Target: Phage gp6-like head-tail connector protein, from Eubacteriales (the sequence may be one domain of it).

Target sequence: MGTMIDEILEELTIELEVTEDSDIALLTSKIKGAIREVKLARKYKGKTDTYIEEDIQSYYSNIKNLAAYDFCLVGGEFQTSHSENGISRSFADRNDCFDGVLPIAEIN

Starting minibinder sequence, the first parent sequence: NKEFIKFMEQQIKYYQKKAKKIKDKELKKIAKQLLNKMTKLLKKAKKNGSASLTDRFKFIYLIIKLVKVIKKYEASQ

Predicted complex (target, then binder):
């Protein structure tokens, strides 16, 4: 889990050219939130910590994209400054970050 | 595809006008550097016919930084 957070943080910091410590802290928070949301969407009830840690690696891209989306577009300076312009219409839906993230079927 | 490229063009034009009004030499330099990076992303998107998801996020983050520069200038007036 800590390795996934560190890897995504490094990649997004490089790709977006994030340099300020406050933005790095915010991005770290968004990555942690994205992991939690993807875990909830997967419905891991009854699974071991080892199972979850291995399975969540398959959703690396979903987590990375969701963290970037929430960092750039949700509750921040961009949203406040551009709400009147309808800029959100030019972006993909937040739910697109969950493509392929399906609930695990319950065991009978 | 063309929708995000049009958005990029509109945002660059809009913020070029706002940066022109900045009288603070250092803040204007930073704003121009951010706009230059935004223009490079627009050029790349036009060459490719679309902007990648990563480049879209990078463009938005550049706007966030540019808005902070403009707000810092306006607060100093």
């Amino acid at each position: 889990m800590g390795t996934m957070i560190d890897e995504i943080l490094e990649e997004l910091t490089i790709e977006l050219e994030v340099t300020e410590d406050s933005d790095i802290a915010l991005l770290t928070s968004k990555i942690k939130g994205a992991i939690r949301e993807v875990k909830l969407a997967r419905k891991y009830k009854g699974k071991t910590d080892t199972y979850i840690e291995e399975d969540i690696q398959s959703y690396y891209s979903n987590i990375k994209n969701l963290a970037a989306y929430d960092f750039c577009l949700v509750g921040g300076e961009f949203q406040t400054s551009h709400s009147e312009n309808g800029i959100s219409r030019s972006f993909a839906d937040r739910n697109d970050c969950f493509d392929g993230v399906l609930p695990i079927a319950e065991i009978n | 595809n063309k929708e995000f490229i049009k958005f990029m063009e509109q945002q660059i034009k809009y913020y070029q006008k706002k940066a022109k009004k900045i009288k603070d030499k250092e803040l204007k330099k930073i704003a121009k550097q951010l706009l230059n990076k935004m223009t490079k992303l627009l050029k790349k998107a036009k060459k490719n016919g679309s902007a990648s998801l990563t480049d879209r996020f990078k463009f938005i983050y550049l706007i966030i930084k540019l808005v902070k520069v403009i707000k810092k200038y306006e607060a100093s007036q």

Every structure and every effect on binding described here is computed; nothing has been measured in a laboratory.

## Trial 1: position 57

Problem: In helix 3 of the binder, the mutation is phenylalanine 57 to tyrosine. Does the extra hydroxyl group help or hurt?

Solution: Computed binding goes down, so the parent sequence stays as it is. Phe57 lies against the target's Ala68, Tyr69, Cys72 and Phe91, and Tyr57 touches the same four residues. The contacts therefore don't explain the loss. One possible reason is that the hydroxyl brings polarity into a mostly nonpolar patch.

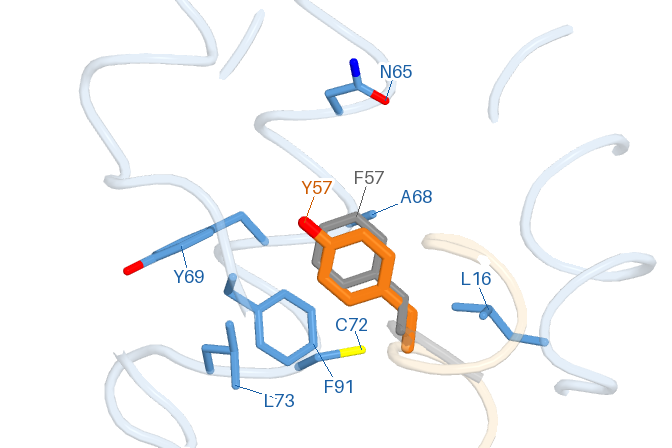
Phenylalanine 57 to tyrosine, with the old side chain in gray, the new one in orange and target residues, including Ala68, Tyr69, Cys72 and Phe91, in blue. Each close-up shows one of several predicted models, with close polar atoms joined by dashes; a bond that most other predictions lack is treated as absent in the text.

## Trial 2: position 11

Problem: Glutamine 11 to methionine replaces a polar side chain in helix 1 with a nonpolar one. What happens?

Solution: Computed binding hardly moves, and the mutation is not carried forward. Gln11 hydrogen-bonds to the target's His82, while Met11 rests against that same histidine. The binder's Ile64 also picks up contact with the target's Glu77. Perhaps the new nonpolar contact roughly makes up for the lost hydrogen bond.

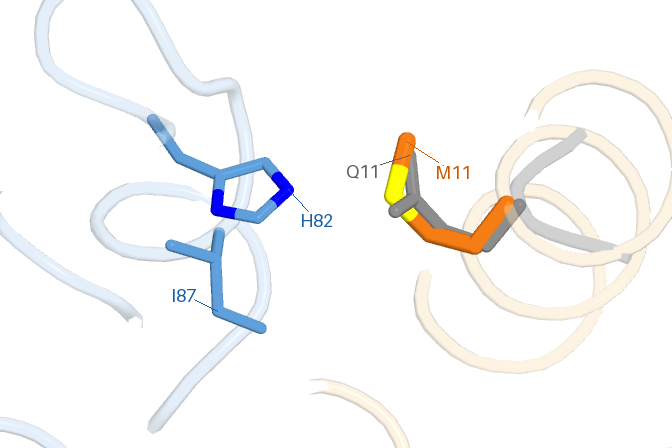
Glutamine 11 to methionine, shown with the target's His82 and Ile87.

## Trial 3: positions 3 and 56

Problem: Two mutations arrive together: glutamate 3 to arginine in helix 1, and arginine 56 to leucine in helix 3. Is the pair an improvement?

Solution: The modelled interface deteriorates, and the parent sequence is kept. Glu3 only grazes the target's Ser90, whereas Arg3 reaches Phe91. Arg56 sits against Phe91, but Leu56 makes only slight contact with Phe91 and Ala92. Elsewhere, the binder's Phe7 gains Phe91 and Ile64 gains Glu77, while Phe57 loses Phe91. Weaker contact from the shorter leucine may contribute, but the trial cannot separate the two mutations.

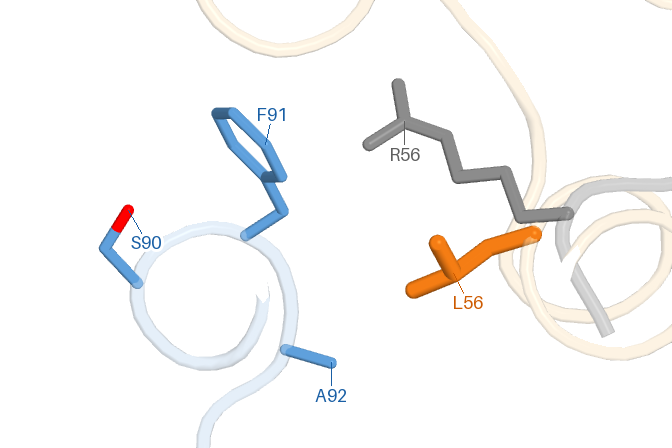
Arginine 56 to leucine, shown with the target's Ser90, Phe91 and Ala92.

## Trial 4: positions 57 and 68

Problem: In helix 3, phenylalanine 57 to asparagine is combined with lysine 68 to asparagine. Can asparagine serve at both places?

Solution: There is a large predicted loss, and neither mutation is kept. Phe57 covers the target's Ala68, Tyr69, Cys72 and Phe91, and Lys68 forms a salt bridge with Asp23. The model cannot place either asparagine with confidence. A likely factor is that asparagine is small and polar at one site and uncharged at the other, though the shares are unknown.

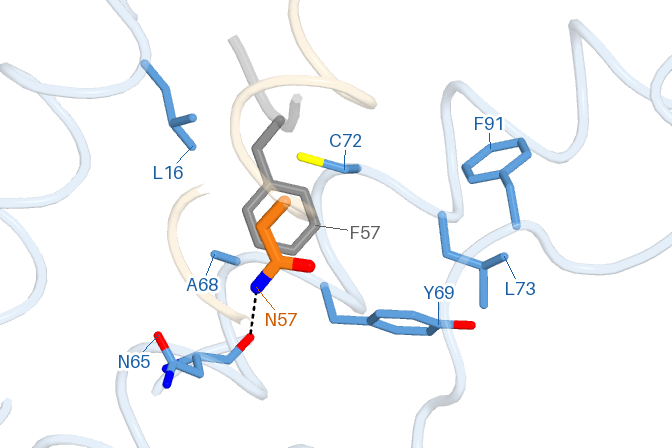
Phenylalanine 57 to asparagine, shown with target residues including Ala68, Tyr69, Cys72 and Phe91.

## Trial 5: positions 37 and 71

Problem: Lysine 37 to leucine, in helix 2, comes with lysine 71 to methionine, in helix 3. Are these two charges needed?

Solution: Computed binding goes down, and the parent sequence remains unchanged. Lys37 pairs with the target's Glu17 and Lys71 with its Glu77. Leu37 has no lasting contact with the target, and Met71 only brushes Glu77. The binder's Tyr15 also loses its hydrogen bond to His82, and Lys58 its contact with Leu16. Losing two opposite-charge pairings plausibly matters, but which one matters more is unclear.

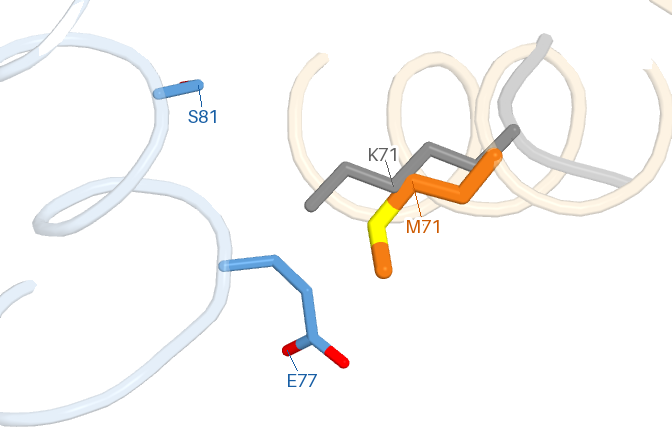
Lysine 71 to methionine, shown with the target's Glu77 and Ser81.

## Trial 6: position 71

Problem: Now position 71 changes by itself, lysine 71 to leucine. How much does this one charge count for?

Solution: Very little, as far as the prediction goes: the result is about level with the parent sequence, which stays in place. The salt bridge to the target's Glu77 disappears, Leu71 finds no stable contact, and the binder's Lys58 again loses Leu16. This suggests that the charge pairing at 71 contributes little on its own.

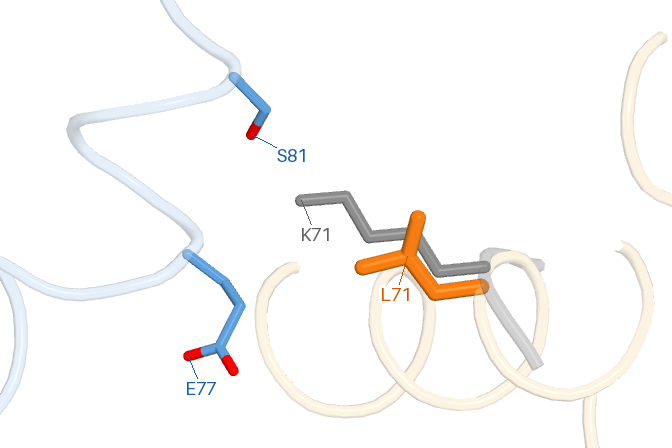
Lysine 71 to leucine, shown with the target's Glu77 and Ser81.

## Trial 7: positions 60 and 61

Problem: Two neighbors in helix 3 change at once, isoleucine 60 to threonine and tyrosine 61 to methionine. Does the interface tolerate it?

Solution: The modelled interface deteriorates badly, and both mutations are dropped. Ile60 touches the target's Cys72, Leu73, Phe78 and Phe91, but Thr60 keeps only Cys72. Tyr61 lies against Leu16, Val18, Asp23 and Phe71 and hydrogen-bonds to Asp23; Met61 holds Leu16 and Phe71 and adds Cys72. In helix 1, Phe7 loses Phe78, and Gln11 and Tyr15 lose their hydrogen bonds to His82. The loss of both nonpolar surface and a hydrogen bond fits the result, without dividing the blame.

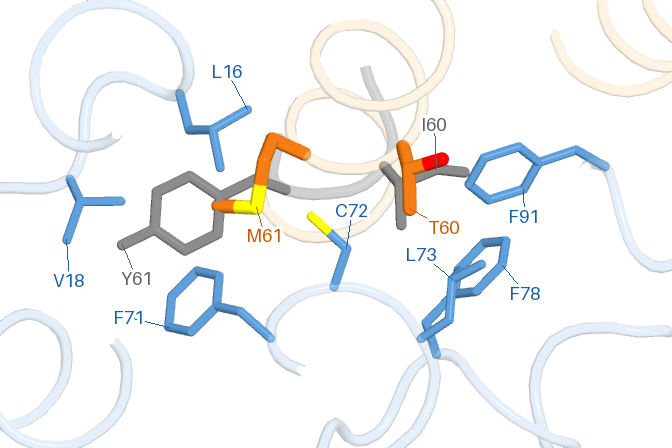
Isoleucine 60 to threonine and tyrosine 61 to methionine, shown with target residues including Leu16, Phe71, Cys72 and Phe78.

## Trial 8: positions 37 and 54

Problem: Lysine 37 to tyrosine is paired with threonine 54 to histidine, at the start of helix 3. What do two larger ring side chains do?

Solution: A large predicted loss follows, and the parent sequence stands. Lys37 gives up its salt bridge with the target's Glu17, and Tyr37 merely grazes that residue. His54 still touches Glu15, as Thr54 does. The binder's Lys65 gains a hydrogen bond to the backbone of Glu17, while Lys58 loses Leu16. The missing charge pairing is a candidate cause, but histidine 54 could share in it.

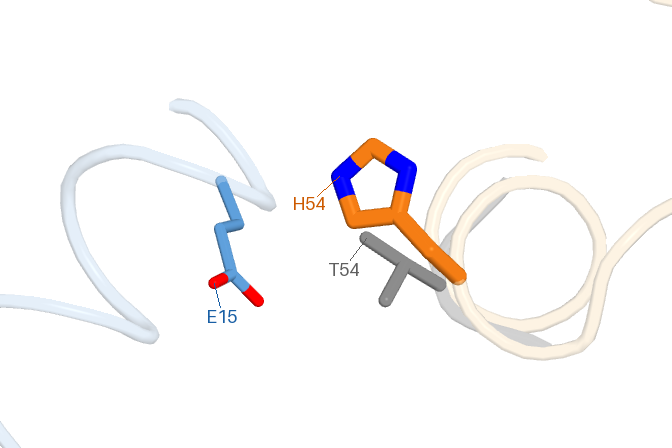
Threonine 54 to histidine, shown with the target's Glu15.

## Trial 9: position 65

Problem: Lysine 65 to arginine keeps the positive charge in helix 3 but changes the group that carries it. Does that matter?

Solution: Computed binding goes up, and arginine 65 joins the parent sequence. The contacts say little about why: Lys65 grazes the target's Glu17, and Arg65 grazes Glu17 and Leu16. The binder's Ile64 gains Glu77, but it does so in trial 2 as well, without a predicted gain. Arginine's larger charged group may suit the edge near Glu17 a little better.

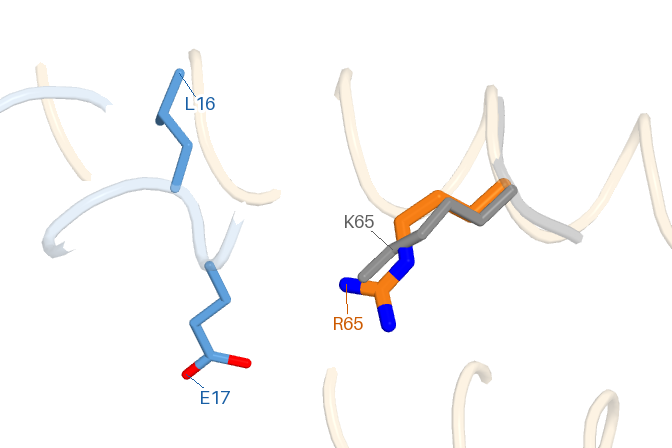
Lysine 65 to arginine, shown with the target's Leu16 and Glu17.

## Trial 10: position 57

Problem: Back at position 57, phenylalanine 57 to leucine keeps the site nonpolar but removes the ring. Is that enough?

Solution: No; the predicted loss is large, and the parent sequence keeps its phenylalanine. In this parent, Phe57 touches the target's Ala68, Tyr69 and Cys72. Leu57 keeps all three and adds Leu73, though the binder's Thr54 loses Glu15. Since the contact list barely suffers, the aromatic ring itself may be what the site favors.

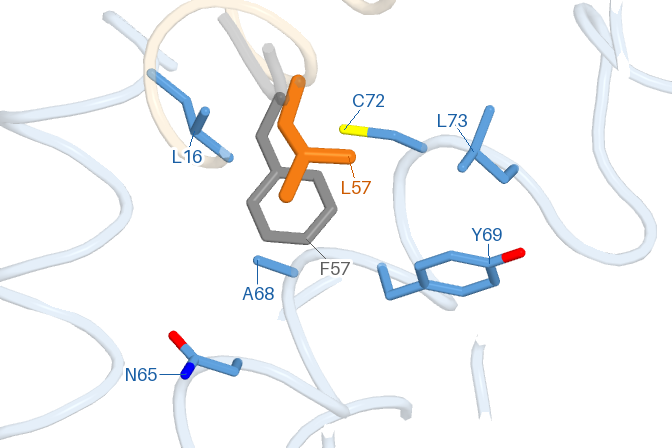
Phenylalanine 57 to leucine, shown with target residues including Ala68, Tyr69, Cys72 and Leu73.

## Trial 11: position 61

Problem: Tyrosine 61 to leucine is tried alone in helix 3. Can a purely nonpolar side chain take over?

Solution: Computed binding falls sharply, and the mutation is not adopted. Tyr61 lies against the target's Leu16, Val18, Asp23 and Phe71 and hydrogen-bonds to Asp23. Leu61 has no reliable position in the model. Leucine cannot make the side-chain hydrogen bond, which probably accounts for part of the loss.

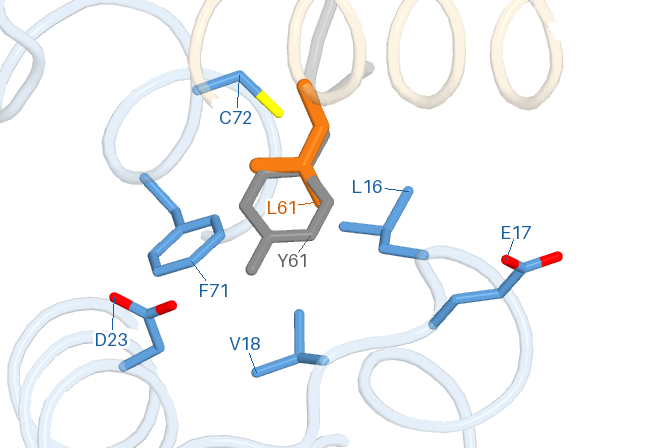
Tyrosine 61 to leucine, shown with target residues including Leu16, Val18, Asp23 and Phe71.

## Trial 12: positions 63 and 68

Problem: Isoleucine 63 to phenylalanine and lysine 68 to leucine both make helix 3 greasier. Is more nonpolar surface better?

Solution: Not here: the modelled interface deteriorates greatly, and the parent sequence is retained. Phe63 still meets the target's Phe78, just as Ile63 does. Leu68 keeps contact with Glu77 but loses the salt bridge to Asp23. The binder's Gln11 also loses its hydrogen bond to His82, and Ile64 its contact with Glu77. The lost charge pairing is one plausible cause, but a poor fit of Phe63 cannot be excluded.

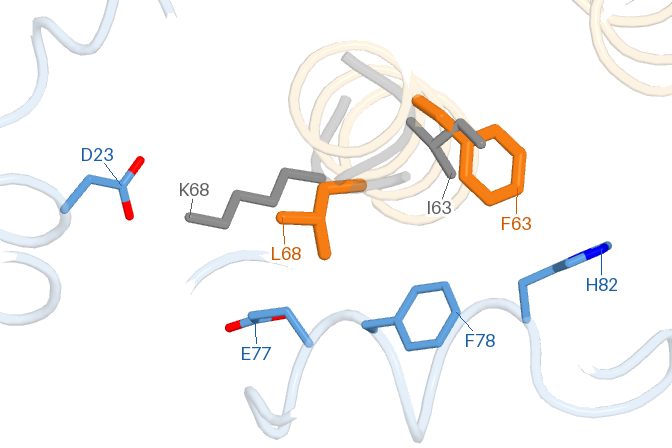
Isoleucine 63 to phenylalanine and lysine 68 to leucine, shown with the target's Asp23, Glu77, Phe78 and His82.

## Trial 13: positions 64 and 65

Problem: Isoleucine 64 to tyrosine comes with arginine 65 to methionine. How does helix 3 cope?

Solution: Poorly, with a large predicted loss, so neither mutation enters the parent sequence. Ile64 touches the target's Cys72, Glu77 and Phe78; Tyr64 leaves them all and only skims His82. Arg65's light contacts with Leu16 and Glu17 also vanish with Met65. The binder's Gln11 loses its hydrogen bond to His82, and Tyr61 its packing against Asp23. Tyrosine may simply be too large for the space isoleucine fills, though methionine 65 may add to the damage.

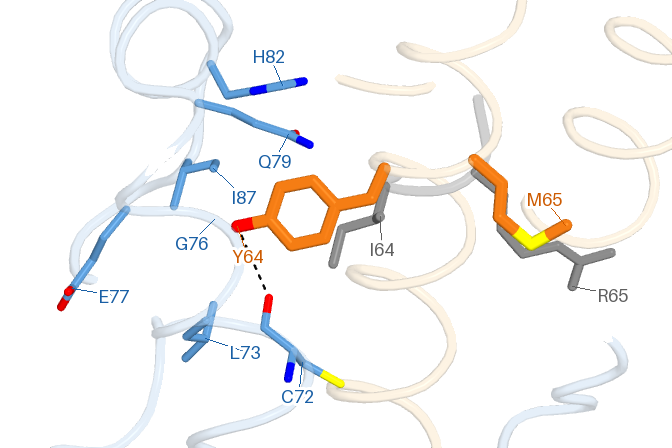
Isoleucine 64 to tyrosine and arginine 65 to methionine, shown with target residues including Cys72, Glu77 and His82.

## Trial 14: positions 37 and 71

Problem: Lysine 37 to tyrosine is now combined with lysine 71 to methionine. Does this pair do any better than the earlier ones?

Solution: Computed binding drops heavily, and the parent sequence is unchanged. The salt bridges from Lys37 to the target's Glu17 and from Lys71 to its Glu77 are both gone, and neither replacement makes a lasting contact. Lost charge pairing is again the simplest reading. Leucine 71 alone costs little in trial 6, which hints at position 37 without proving it.

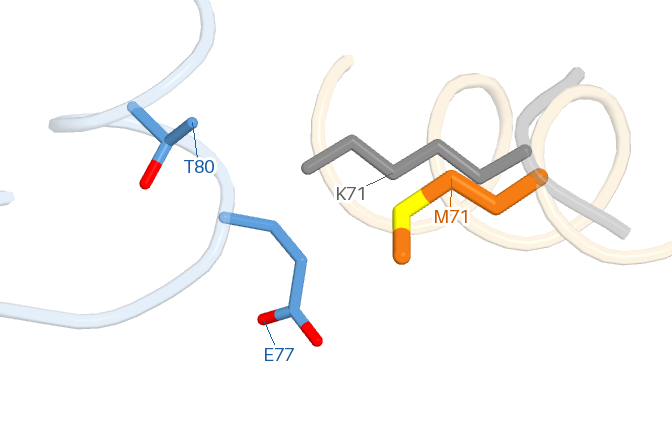
Lysine 71 to methionine, shown with the target's Glu77 and Thr80.

## Trial 15: position 4

Problem: Near the start of helix 1, phenylalanine 4 to arginine trades a ring for a charge. Is it a fair trade?

Solution: The prediction says no: computed binding goes down, and phenylalanine 4 stays. Phe4 lies against the target's Ser90 and Phe91. Arg4 keeps Phe91 and hydrogen-bonds to the backbone of Ser90. The binder's Met8 and Phe59 gain Phe91, and Arg56 hydrogen-bonds to its backbone. The result is worse despite these additions, perhaps because a charged side chain suits the aromatic Phe91 less well than a ring does.

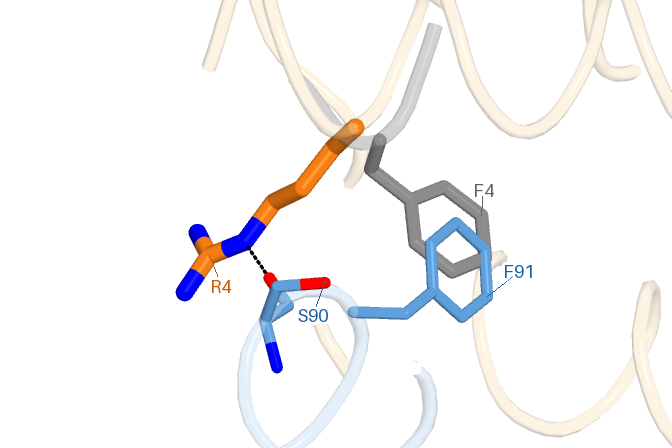
Phenylalanine 4 to arginine, shown with the target's Ser90 and Phe91.

## Trial 16: positions 56 and 68

Problem: Helix 3 receives arginine 56 to glutamine and lysine 68 to arginine together. One removes a charge and the other keeps it. What is the net effect?

Solution: The modelled interface improves, and both mutations enter the parent sequence beside arginine 65. Arg56 has no stable contact in this parent, while Gln56 rests on the target's Phe91. Lys68 pairs with Asp23 alone; Arg68 pairs with both Asp23 and Glu77. The binder's Phe7 gains Ser83 and Gly86, Gln11 moves its hydrogen bond from His82 to Ser83, and Lys71 loses its salt bridge with Glu77. Arginine 68's second charge pairing may help, but the gain belongs to the pair.

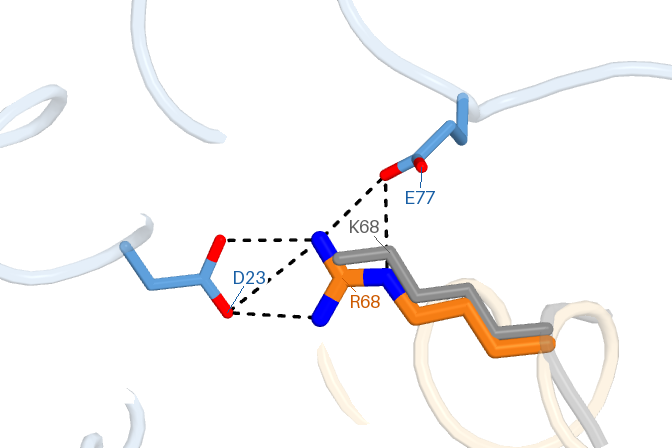
Lysine 68 to arginine, shown with the target's Asp23 and Glu77.

## Trial 17: positions 57 and 60

Problem: Phenylalanine 57 to threonine is joined by isoleucine 60 to tyrosine. Can the ring move from one position to the other?

Solution: The predicted loss is large, and the parent sequence is kept. Thr57 touches the target's Leu16, Ala68 and Cys72 but gives up Tyr69 and Phe91. Tyr60 keeps Leu73 and Phe78 but gives up Cys72 and Ile87. The whole binder shifts: Glu3 and Phe4 lose Ser90 and Phe7 loses Ser83, while Gln11 and Tyr14 find Asn85 and Lys58 finds Glu15. Small, polar threonine probably fills the nonpolar site poorly, though tyrosine 60 is not cleared.

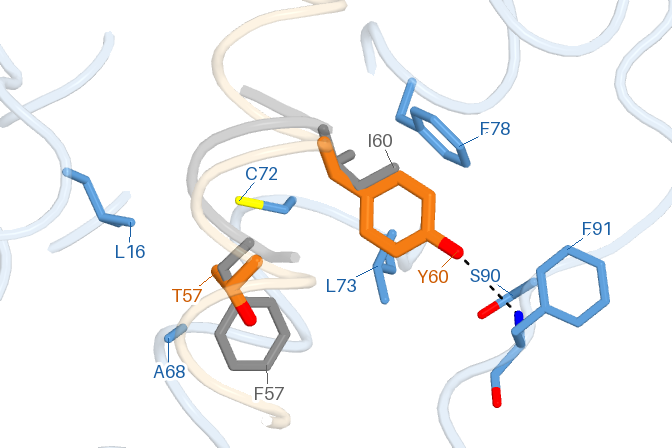
Phenylalanine 57 to threonine and isoleucine 60 to tyrosine, shown with target residues including Ala68, Cys72, Leu73 and Phe78.

## Trial 18: positions 3 and 58

Problem: Glutamate 3 to methionine is tested with lysine 58 to histidine. Does either end of the interface notice?

Solution: The prediction barely changes, and the parent sequence remains. Glu3 touches the target's Ser90, while Met3 only skims Arg89. Lys58 has a salt bridge with Glu17; His58 instead hydrogen-bonds to Glu17 and to the backbone of Glu15, and still touches Leu16 and Glu17. The binder's Phe7 swaps Ser83 and Gly86 for Phe78, and Gln11 loses its hydrogen bond to Ser83. Histidine's new hydrogen bonds may offset the lost salt bridge.

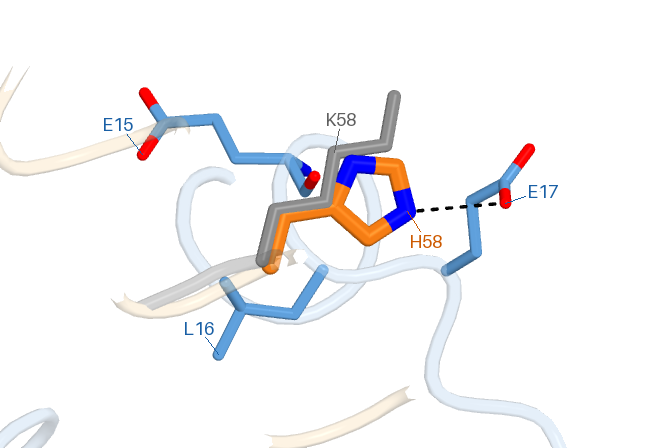
Lysine 58 to histidine, shown with the target's Glu15, Leu16 and Glu17.

## Trial 19: positions 53 and 56

Problem: At the start of helix 3, leucine 53 to tyrosine comes with glutamine 56 to phenylalanine. Do two added rings strengthen the edge?

Solution: Computed binding stays about where it is, and the mutations are not carried forward. Tyr53 touches the target's Asn65, as Leu53 does. Phe56 trades Phe91 for Leu73 and Ala92. The binder's Glu3 and Phe7 gain Phe91, but Glu3 and Phe4 lose Ser90 and Phe57 loses Phe91. Contacts gained and lost seem roughly to cancel.

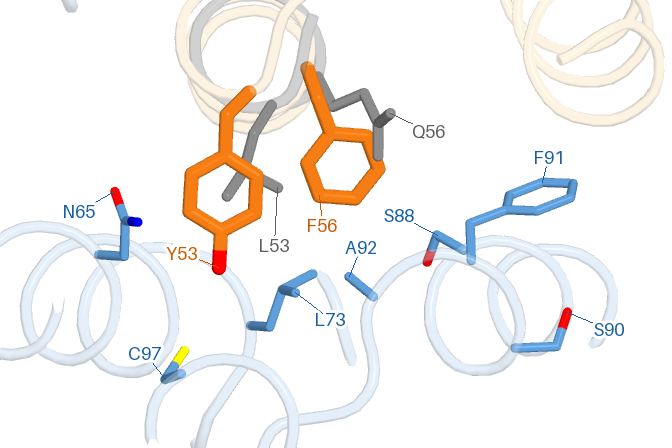
Leucine 53 to tyrosine and glutamine 56 to phenylalanine, shown with target residues including Asn65, Leu73, Phe91 and Ala92.

## The best design

The overall best is the parent sequence from trial 16, with glutamine 56, arginine 65 and arginine 68. It shows a large predicted gain over the starting design.

Final sequence: NKEFIKFMEQQIKYYQKKAKKIKDKELKKIAKQLLNKMTKLLKKAKKNGSASLTDQFKFIYLIIRLVRVIKKYEASQ

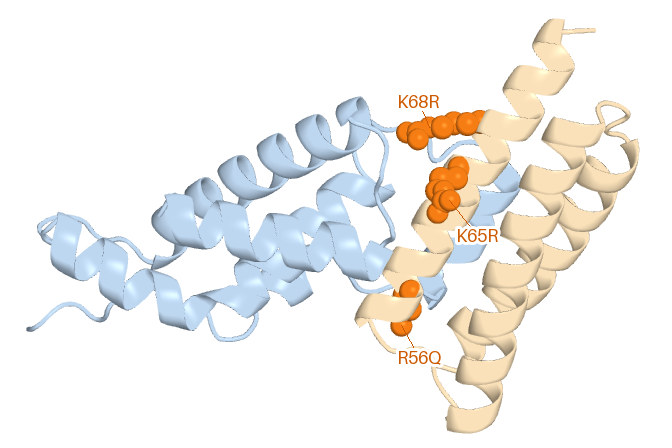
The whole final complex, with the target in pale blue, the binder in pale orange and the side chains that differ from the start as orange spheres.

## What this target wants from a binder

The predictions favor a nonpolar, partly aromatic face on helix 3, supported by helix 1 and bordered by positive charge.

Position 57 calls for phenylalanine against the target's Ala68, Tyr69 and Cys72. Tyrosine and leucine each lose when tried alone, and asparagine and threonine lose in pairs. Position 61 favors tyrosine, which combines nonpolar contact with a hydrogen bond to Asp23; leucine alone brings a large loss. Isoleucine looks suitable at 60, 63 and 64, near Phe78, but its replacements there are tested only in pairs. Position 4 prefers phenylalanine to arginine beside Ser90 and Phe91.

Around this face, the target's acidic residues favor positive side chains. Arginine 65 gives a predicted gain on its own. Arginine 68 can pair with Asp23 and Glu77, though its gain is shared with glutamine 56, and uncharged replacements at 68 lose only in pairs. Lysine 37 faces Glu17, and every pair that removes it loses.

Other places are more forgiving: methionine 11 and leucine 71 each change little alone. The pairs at 3 and 58 and at 53 and 56 are also nearly neutral, which doesn't show that each mutation is harmless by itself.

What to avoid, on these predictions, is a small or polar side chain at 57, the loss of tyrosine 61, a charge in place of phenylalanine 4, and, with less certainty, the removal of positive charge at 37 or 68. Counting contacts is not enough either: several losing mutations keep or even add them.